Interviewer: What is the target, and where does the binder sit on it?

Designer: The target is the S-Ena type endospore appendage protein from Bacillaceae. A helical minibinder of 77 residues lies against a patch of its strands and loops, where hydrophobic side chains mix with charged ones. All structures and binding effects here are computed estimates, with no experimental test behind them.

Interviewer: The target sequence is: MSKKKHKKHKKHKKHKSDVSTINKNCGNICGNLQLDNQVPKLDIWEIYHEKDATVFVSVYNSPTSTDSIKVQAFRKDGSSLFFNVPPGNTSSGTVDYAELIRVSRVNQGTIEGRFCLDINFQTNKD

The starting binder is: MSPEEELRELLREKKSREEINKVFVKNGVTEETIDVLVEFYPELKKEAPKFLEIAKTEGQPEARAYIFQKIDEIESQ

Co-folded model of the target and the binder:
Amino acid sequence: MSKKKHKKHKKHKKHKSDVSTINKNCGNICGNLQLDNQVPKLDIWEIYHEKDATVFVSVYNSPTSTDSIKVQAFRKDGSSLFFNVPPGNTSSGTVDYAELIRVSRVNQGTIEGRFCLDINFQTNKD
Amino acid sequence: MSPEEELRELLREKKSREEINKVFVKNGVTEETIDVLVEFYPELKKEAPKFLEIAKTEGQPEARAYIFQKIDEIESQ
Repeated sequence: MSKKKHKKHKKHKKHKSDVSTINKNCGNICGNLQLDNQVPKLDIWEIYHEKDATVFVSVYNSPTSTDSIKVQAFRKDGSSLFFNVPPGNTSSGTVDYAELIRVSRVNQGTIEGRFCLDINFQTNKD
Repeated sequence: MSPEEELRELLREKKSREEINKVFVKNGVTEETIDVLVEFYPELKKEAPKFLEIAKTEGQPEARAYIFQKIDEIESQ
């Protein structure tokens, strides 16, 4: 009894290219960013095990945003780095021994953006 | 063992930054753990209120990063 009353969509023949052209330079993880007063910062990646990871991080800030994105990367030894991405720009960096990657607003504006991470784990390292 | 005793032992034995940072990750940047740092790095005493303010306003990872930046500055002199 399964009622298979699914509204089948009608067939339509509008075929576009099967190739997705958006995600060409992201390694493992991509996502959208929306930051505002309700969500002023976001941890976009955190290591949950003891392996070492090198992370290439790329962050895009839409020109519709009213603020810059602060990208912070924290390493296992407690050191960190950061960079800001103004509206309309993309910036990227590579982080060795990454522990946590966080994005936040520089001020109190609204952010629309995207991120992509390419994560490379090292095995058999001390 | 308390976090303070653990941190004190790690600092006394000159363990790696990673091992020391794990104590802060597990237990937090607090008055108590900062007091232990000041025992080994007296120059940090004047920075202690700023470590706590950063932890409250920006977050624990940011406080840890600032602490280690200051320790590196001291050790490079």

Which residues meet?

Designer: The binder's helix 2 lies along the target loop holding Lys76 and Asp77. Its helix 5 covers target Phe74, Gly78 and Leu100 and reaches Arg102. Each candidate is made from, and compared with, the best design so far.

Interviewer: The first candidate pairs E58R with E62N. Binder Glu58 hydrogen-bonds through its backbone to target Lys41, while Glu62 touches target Phe74 and forms a salt bridge with Arg102. What happens?

Designer: The pair is expected to hurt, so the starting design stays. The binder's placement becomes uncertain. Losing the salt bridge or adding positive charge near Lys41 could be responsible.

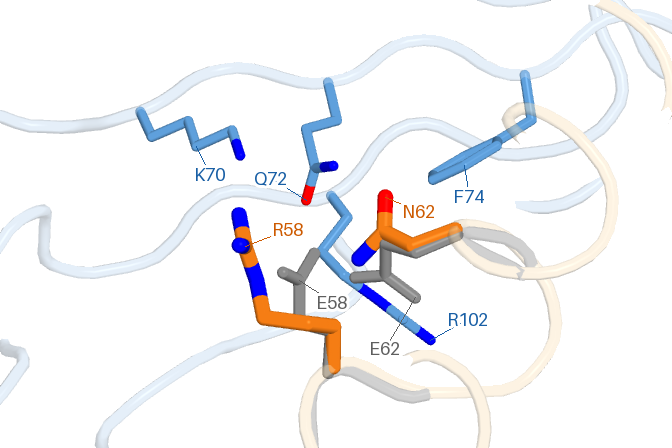
E58R and E62N are overlaid on the earlier pose near target Gln72, Phe74 and Arg102, with old side chains gray, new ones orange and target residues blue. Each close-up shows one of several predicted models, with close polar atoms joined by dashes; the text goes by what most predictions agree on, which may be fewer bonds.

Interviewer: What about A65S? Binder Ala65 rests against target Phe74.

Designer: It is predicted to boost binding and is kept. Ser65 still touches Phe74 and adds a hydrogen bond to target Ser80. The hydroxyl probably gains a partner while demanding little extra room.

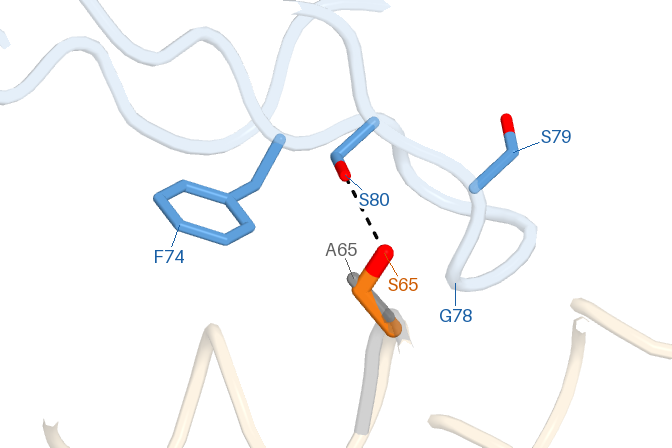
A65S is shown with target Phe74, Gly78 and Ser80.

Interviewer: And S65Q, replacing that serine beside Phe74 and Ser80?

Designer: The modelled interaction gets much weaker, and no reliable placement emerges. Glutamine can also form hydrogen bonds, but is probably too long for this space.

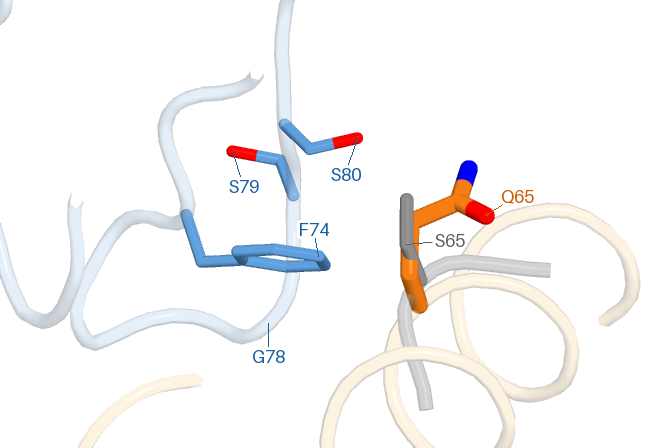
S65Q appears beside target Phe74, Gly78 and Ser80.

Interviewer: E62R reverses the charge on the binder residue that meets target Phe74 and Arg102. How does it fare?

Designer: It gives a far poorer predicted binder, with no dependable pose. A likely cause is that attraction to Arg102 turns into repulsion.

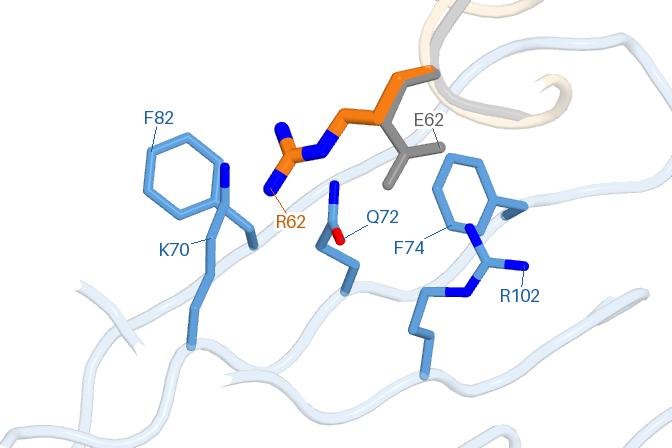
E62R is overlaid on the earlier pose near target Phe74, Phe82 and Arg102.

Interviewer: Binder Arg17 leans on target Asp77. What does R17H do?

Designer: It is expected to help and carries forward. His17 touches the same aspartate, so the contacts do not explain the gain.

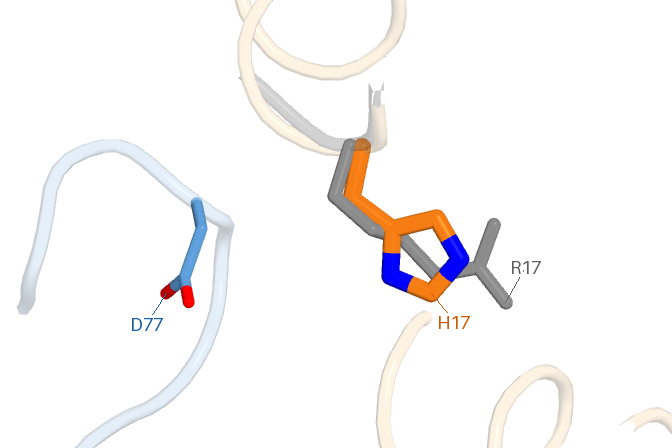
R17H is shown beside target Asp77.

Interviewer: In this design, binder Arg64 forms a salt bridge with target Glu99. What about R64I?

Designer: Predicted binding is greatly diminished, and the binder has no clear position. Isoleucine lacks arginine's charge and reach, which suggests that the bridge matters.

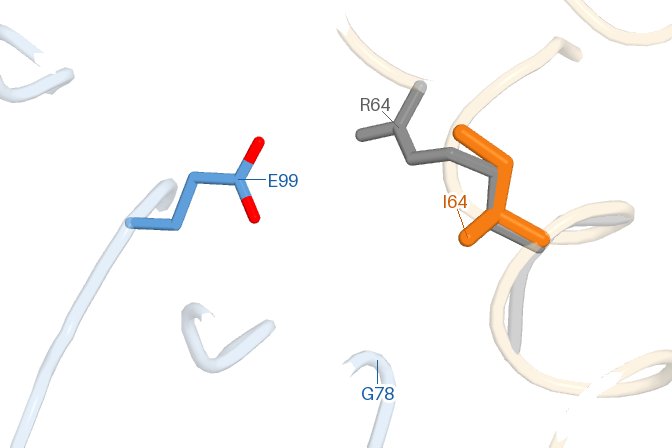
R64I is overlaid on the earlier pose near target Gly78 and Glu99.

Interviewer: How about K22A with V25I? Binder Lys22 has no consistent target contact, and Val25 only grazes target Glu99.

Designer: This candidate is superior by the score, and both mutations stay. Ile25 now rests against Glu99, while Ala22 makes no steady contact. The extra carbon at 25 may fill a gap, though neither mutation is assessed alone.

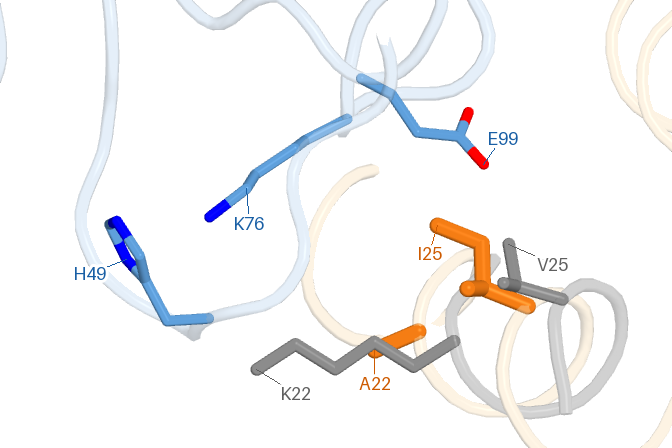
K22A and V25I appear with target His49, Lys76 and Glu99.

Interviewer: And I25L with E58L? Binder Ile25 has that contact with Glu99, and Glu58 has its backbone bond to target Lys41.

Designer: Together they are expected to hurt considerably. Both contacts survive, so they offer no explanation. Altered branching at 25 or lost negative charge near Lys41 might contribute.

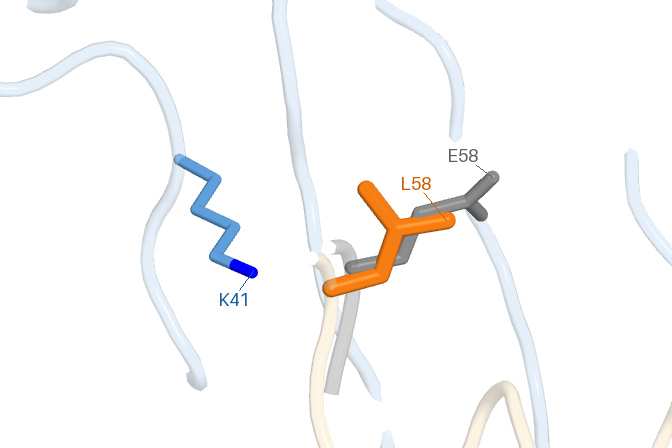
E58L is shown beside target Lys41.

Interviewer: Binder Phe68 lies over target Gly78. What follows from F68L?

Designer: The candidate is far inferior by the score, and its pose is unreliable. Glycine has no side chain, leaving backbone that a flat ring probably covers better than branched leucine can.

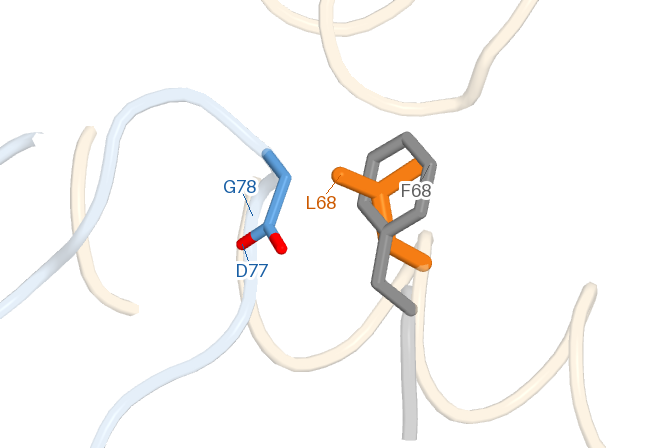
F68L appears with target Asp77 and Gly78.

Interviewer: H17R restores the original residue where binder His17 touches target Asp77. What is the effect?

Designer: The modelled interaction gets weaker, so histidine stays. Arginine still touches Asp77. This agrees with the earlier comparison, although the reason remains unclear.

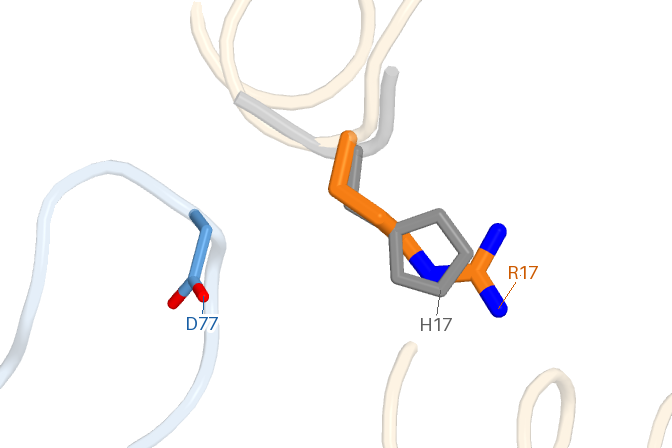
H17R is shown next to target Asp77.

Interviewer: Another candidate combines E18R, E58Q and E62L. Binder Glu18 touches target Lys76 and Asp77, close to the similarly charged Asp52. Binder Glu58 bonds to target Lys41, and Glu62 meets target Phe74 and Arg102. What happens?

Designer: The combination is predicted to boost binding and becomes the best design so far. Arg18 forms a salt bridge with Asp52 and keeps touching Asp77, though it sits near positive Lys76. Leu62 gives up the Arg102 bridge but lies against target Phe74 and Phe82. Gln58 only brushes Lys41 and Arg102, and binder His17 loses its Asp77 contact. Better charge pairing and hydrophobic coverage plausibly outweigh the losses, but no single mutation can take the credit.

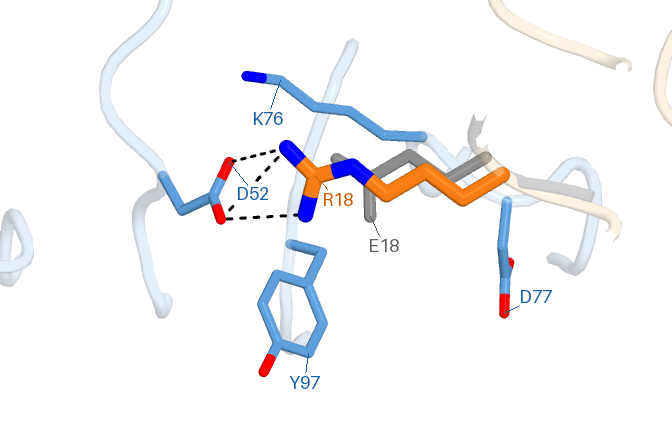
E18R appears among target Asp52, Lys76, Asp77 and Tyr97.

Interviewer: What does F68S do to the binder's contact with target Gly78?

Designer: It is expected to hurt badly, leaving the binder's position unresolved. A small polar side chain presumably cannot replace the ring's broad surface.

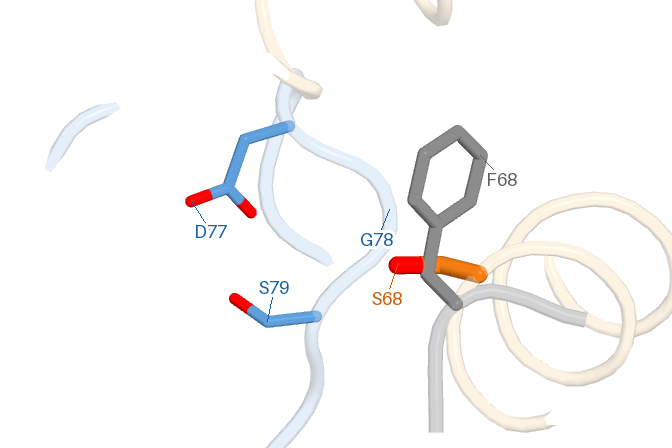
F68S is shown with target Asp77, Gly78 and Ser79.

Interviewer: And S65R with F68I? Binder Ser65 meets target Phe74 and Ser80, while Phe68 covers target Gly78.

Designer: The result is a much poorer predicted binder that cannot be placed reliably. Arginine may crowd position 65, and isoleucine lacks the flat ring. Either would fit the single mutations at these positions.

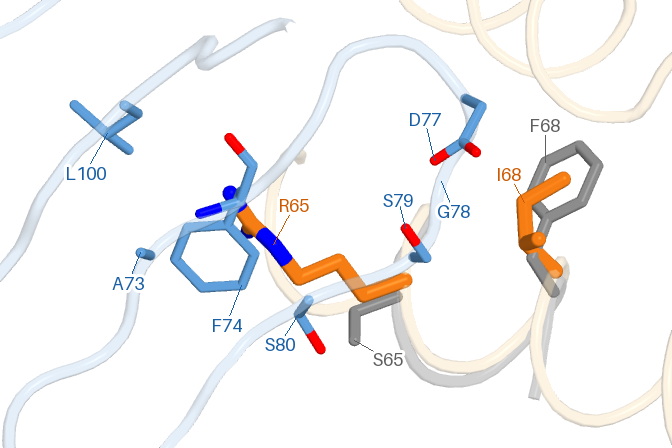
S65R and F68I are overlaid on the earlier pose near target Phe74, Gly78 and Ser80.

Interviewer: Binder Pro61 sits against target Phe74 and Leu100. How does P61I fare?

Designer: By the score, it is far inferior. Ile61 keeps both contacts and adds target Glu99, but binder Ile25 loses Glu99 and binder Leu62 loses Phe82. The bulkier residue seems to disturb the fit elsewhere.

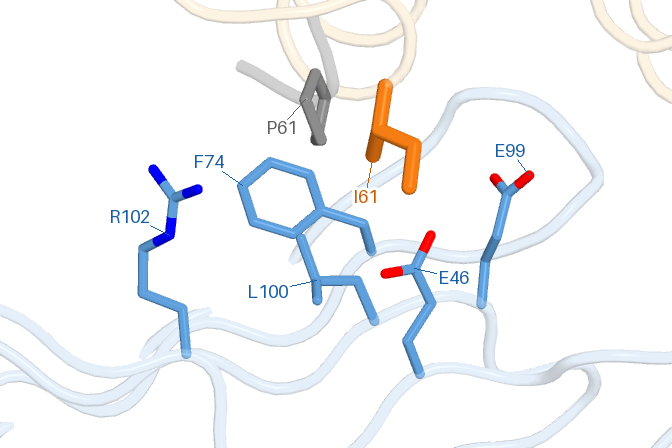
P61I appears with target Phe74, Glu99 and Leu100.

Interviewer: What about F68A, putting a methyl group where the binder's ring meets target Gly78?

Designer: It is predicted to diminish binding sharply, with no trustworthy pose. Alanine probably leaves that stretch of backbone uncovered.

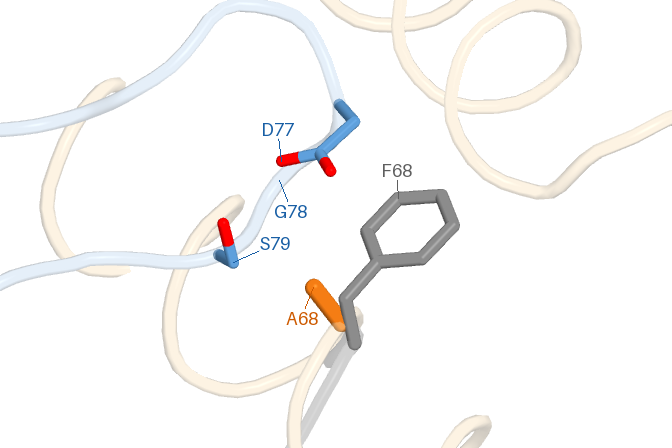
F68A is overlaid on the earlier pose near target Asp77, Gly78 and Ser79.

Interviewer: Binder Leu62 touches target Phe74 and Phe82. What happens with L62F?

Designer: The modelled interaction gets far weaker. Phe62 retains Phe74 but loses Phe82, suggesting that the larger, rigid ring cannot fit against both as leucine does.

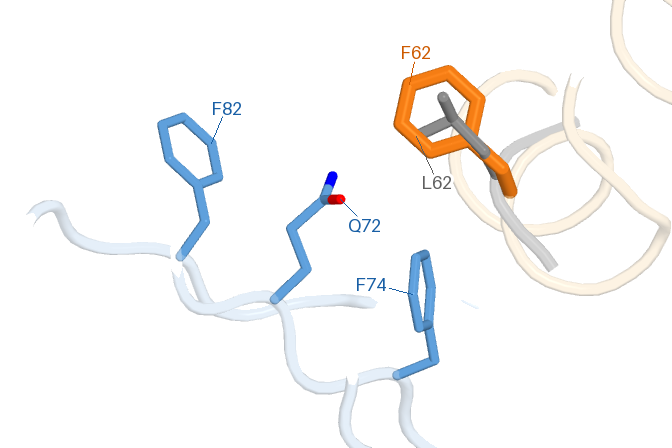
L62F is shown with target Gln72, Phe74 and Phe82.

Interviewer: And P61E, at the binder proline against target Phe74 and Leu100?

Designer: That is expected to hurt greatly, and the arrangement of the complex becomes uncertain. Burying a charge against hydrophobic side chains is probably costly. Since isoleucine also fares poorly, proline's compact, rigid shape may matter too.

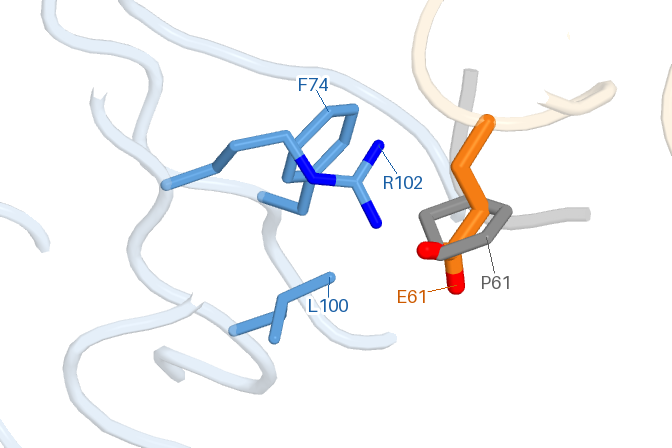
P61E appears beside target Phe74, Leu100 and Arg102.

Interviewer: What about R18K, L62N and R64H together? Binder Arg18 pairs with target Asp52 and touches Asp77, Leu62 contacts target Phe74 and Phe82, and Arg64 pairs with target Glu99.

Designer: This is a far poorer predicted binder, without a credible pose. Lysine keeps its positive charge, but asparagine is polar and histidine is mostly neutral. Lost hydrophobic contact and a lost salt bridge are plausible causes that cannot be separated here.

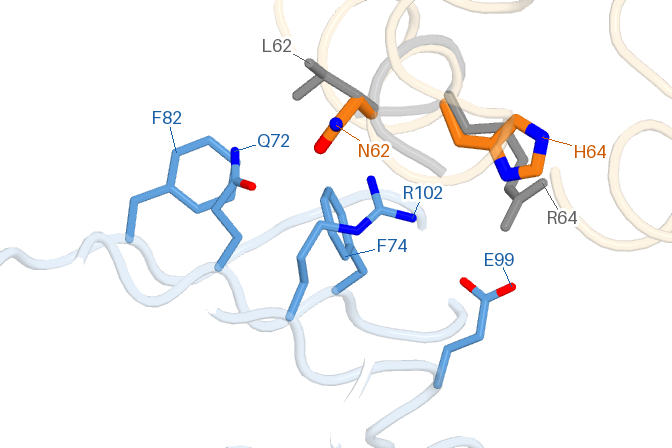
L62N and R64H are overlaid on the earlier pose near target Phe74, Phe82 and Glu99.

Interviewer: Which design comes out best overall?

Designer: The one carrying R17H, E18R, K22A, V25I, E58Q, E62L and A65S. It is a far better predicted binder than the start, with a confidently modelled interface. Its sequence is: MSPEEELRELLREKKSHREINAVFIKNGVTEETIDVLVEFYPELKKEAPKFLEIAKTQGQPLARSYIFQKIDEIESQ

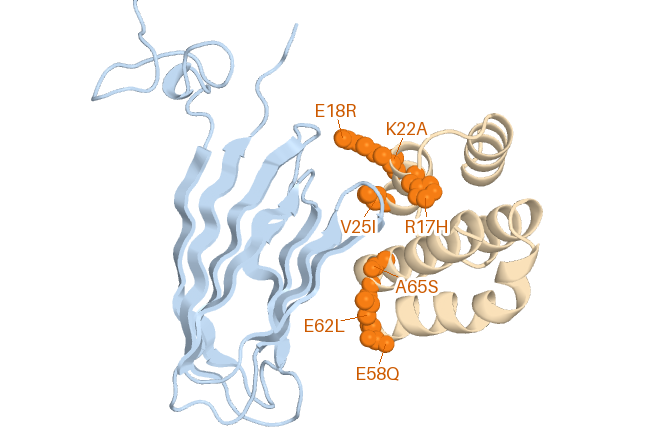
The whole final complex shows the target in pale blue and the binder in pale orange, with side chains that differ from the start as orange spheres.

Interviewer: So what does this target want from a binder?

Designer: On helix 5, the predictions favor closely matched shapes: compact Pro61 against target Phe74 and Leu100, medium-sized hydrophobic Leu62 against target Phe74 and Phe82, small Ser65 hydrogen-bonding to target Ser80, and aromatic Phe68 over target Gly78.

Around that core, they favor positive side chains facing the target's acids, with binder Arg64 at Glu99 and binder Arg18 at Asp52. Binder Asn21 hydrogen-bonds to the backbone of target Lys76, and binder Ile25 rests on Glu99. Histidine is preferred to arginine at 17, for unclear reasons. The gains with Arg18, Ile25 and Leu62 come from combined mutations, so their individual value is less certain.

The predictions argue against long side chains at 65, replacing the proline at 61, removing the ring at 68 or the positive charge at 64, and putting arginine or phenylalanine at 62.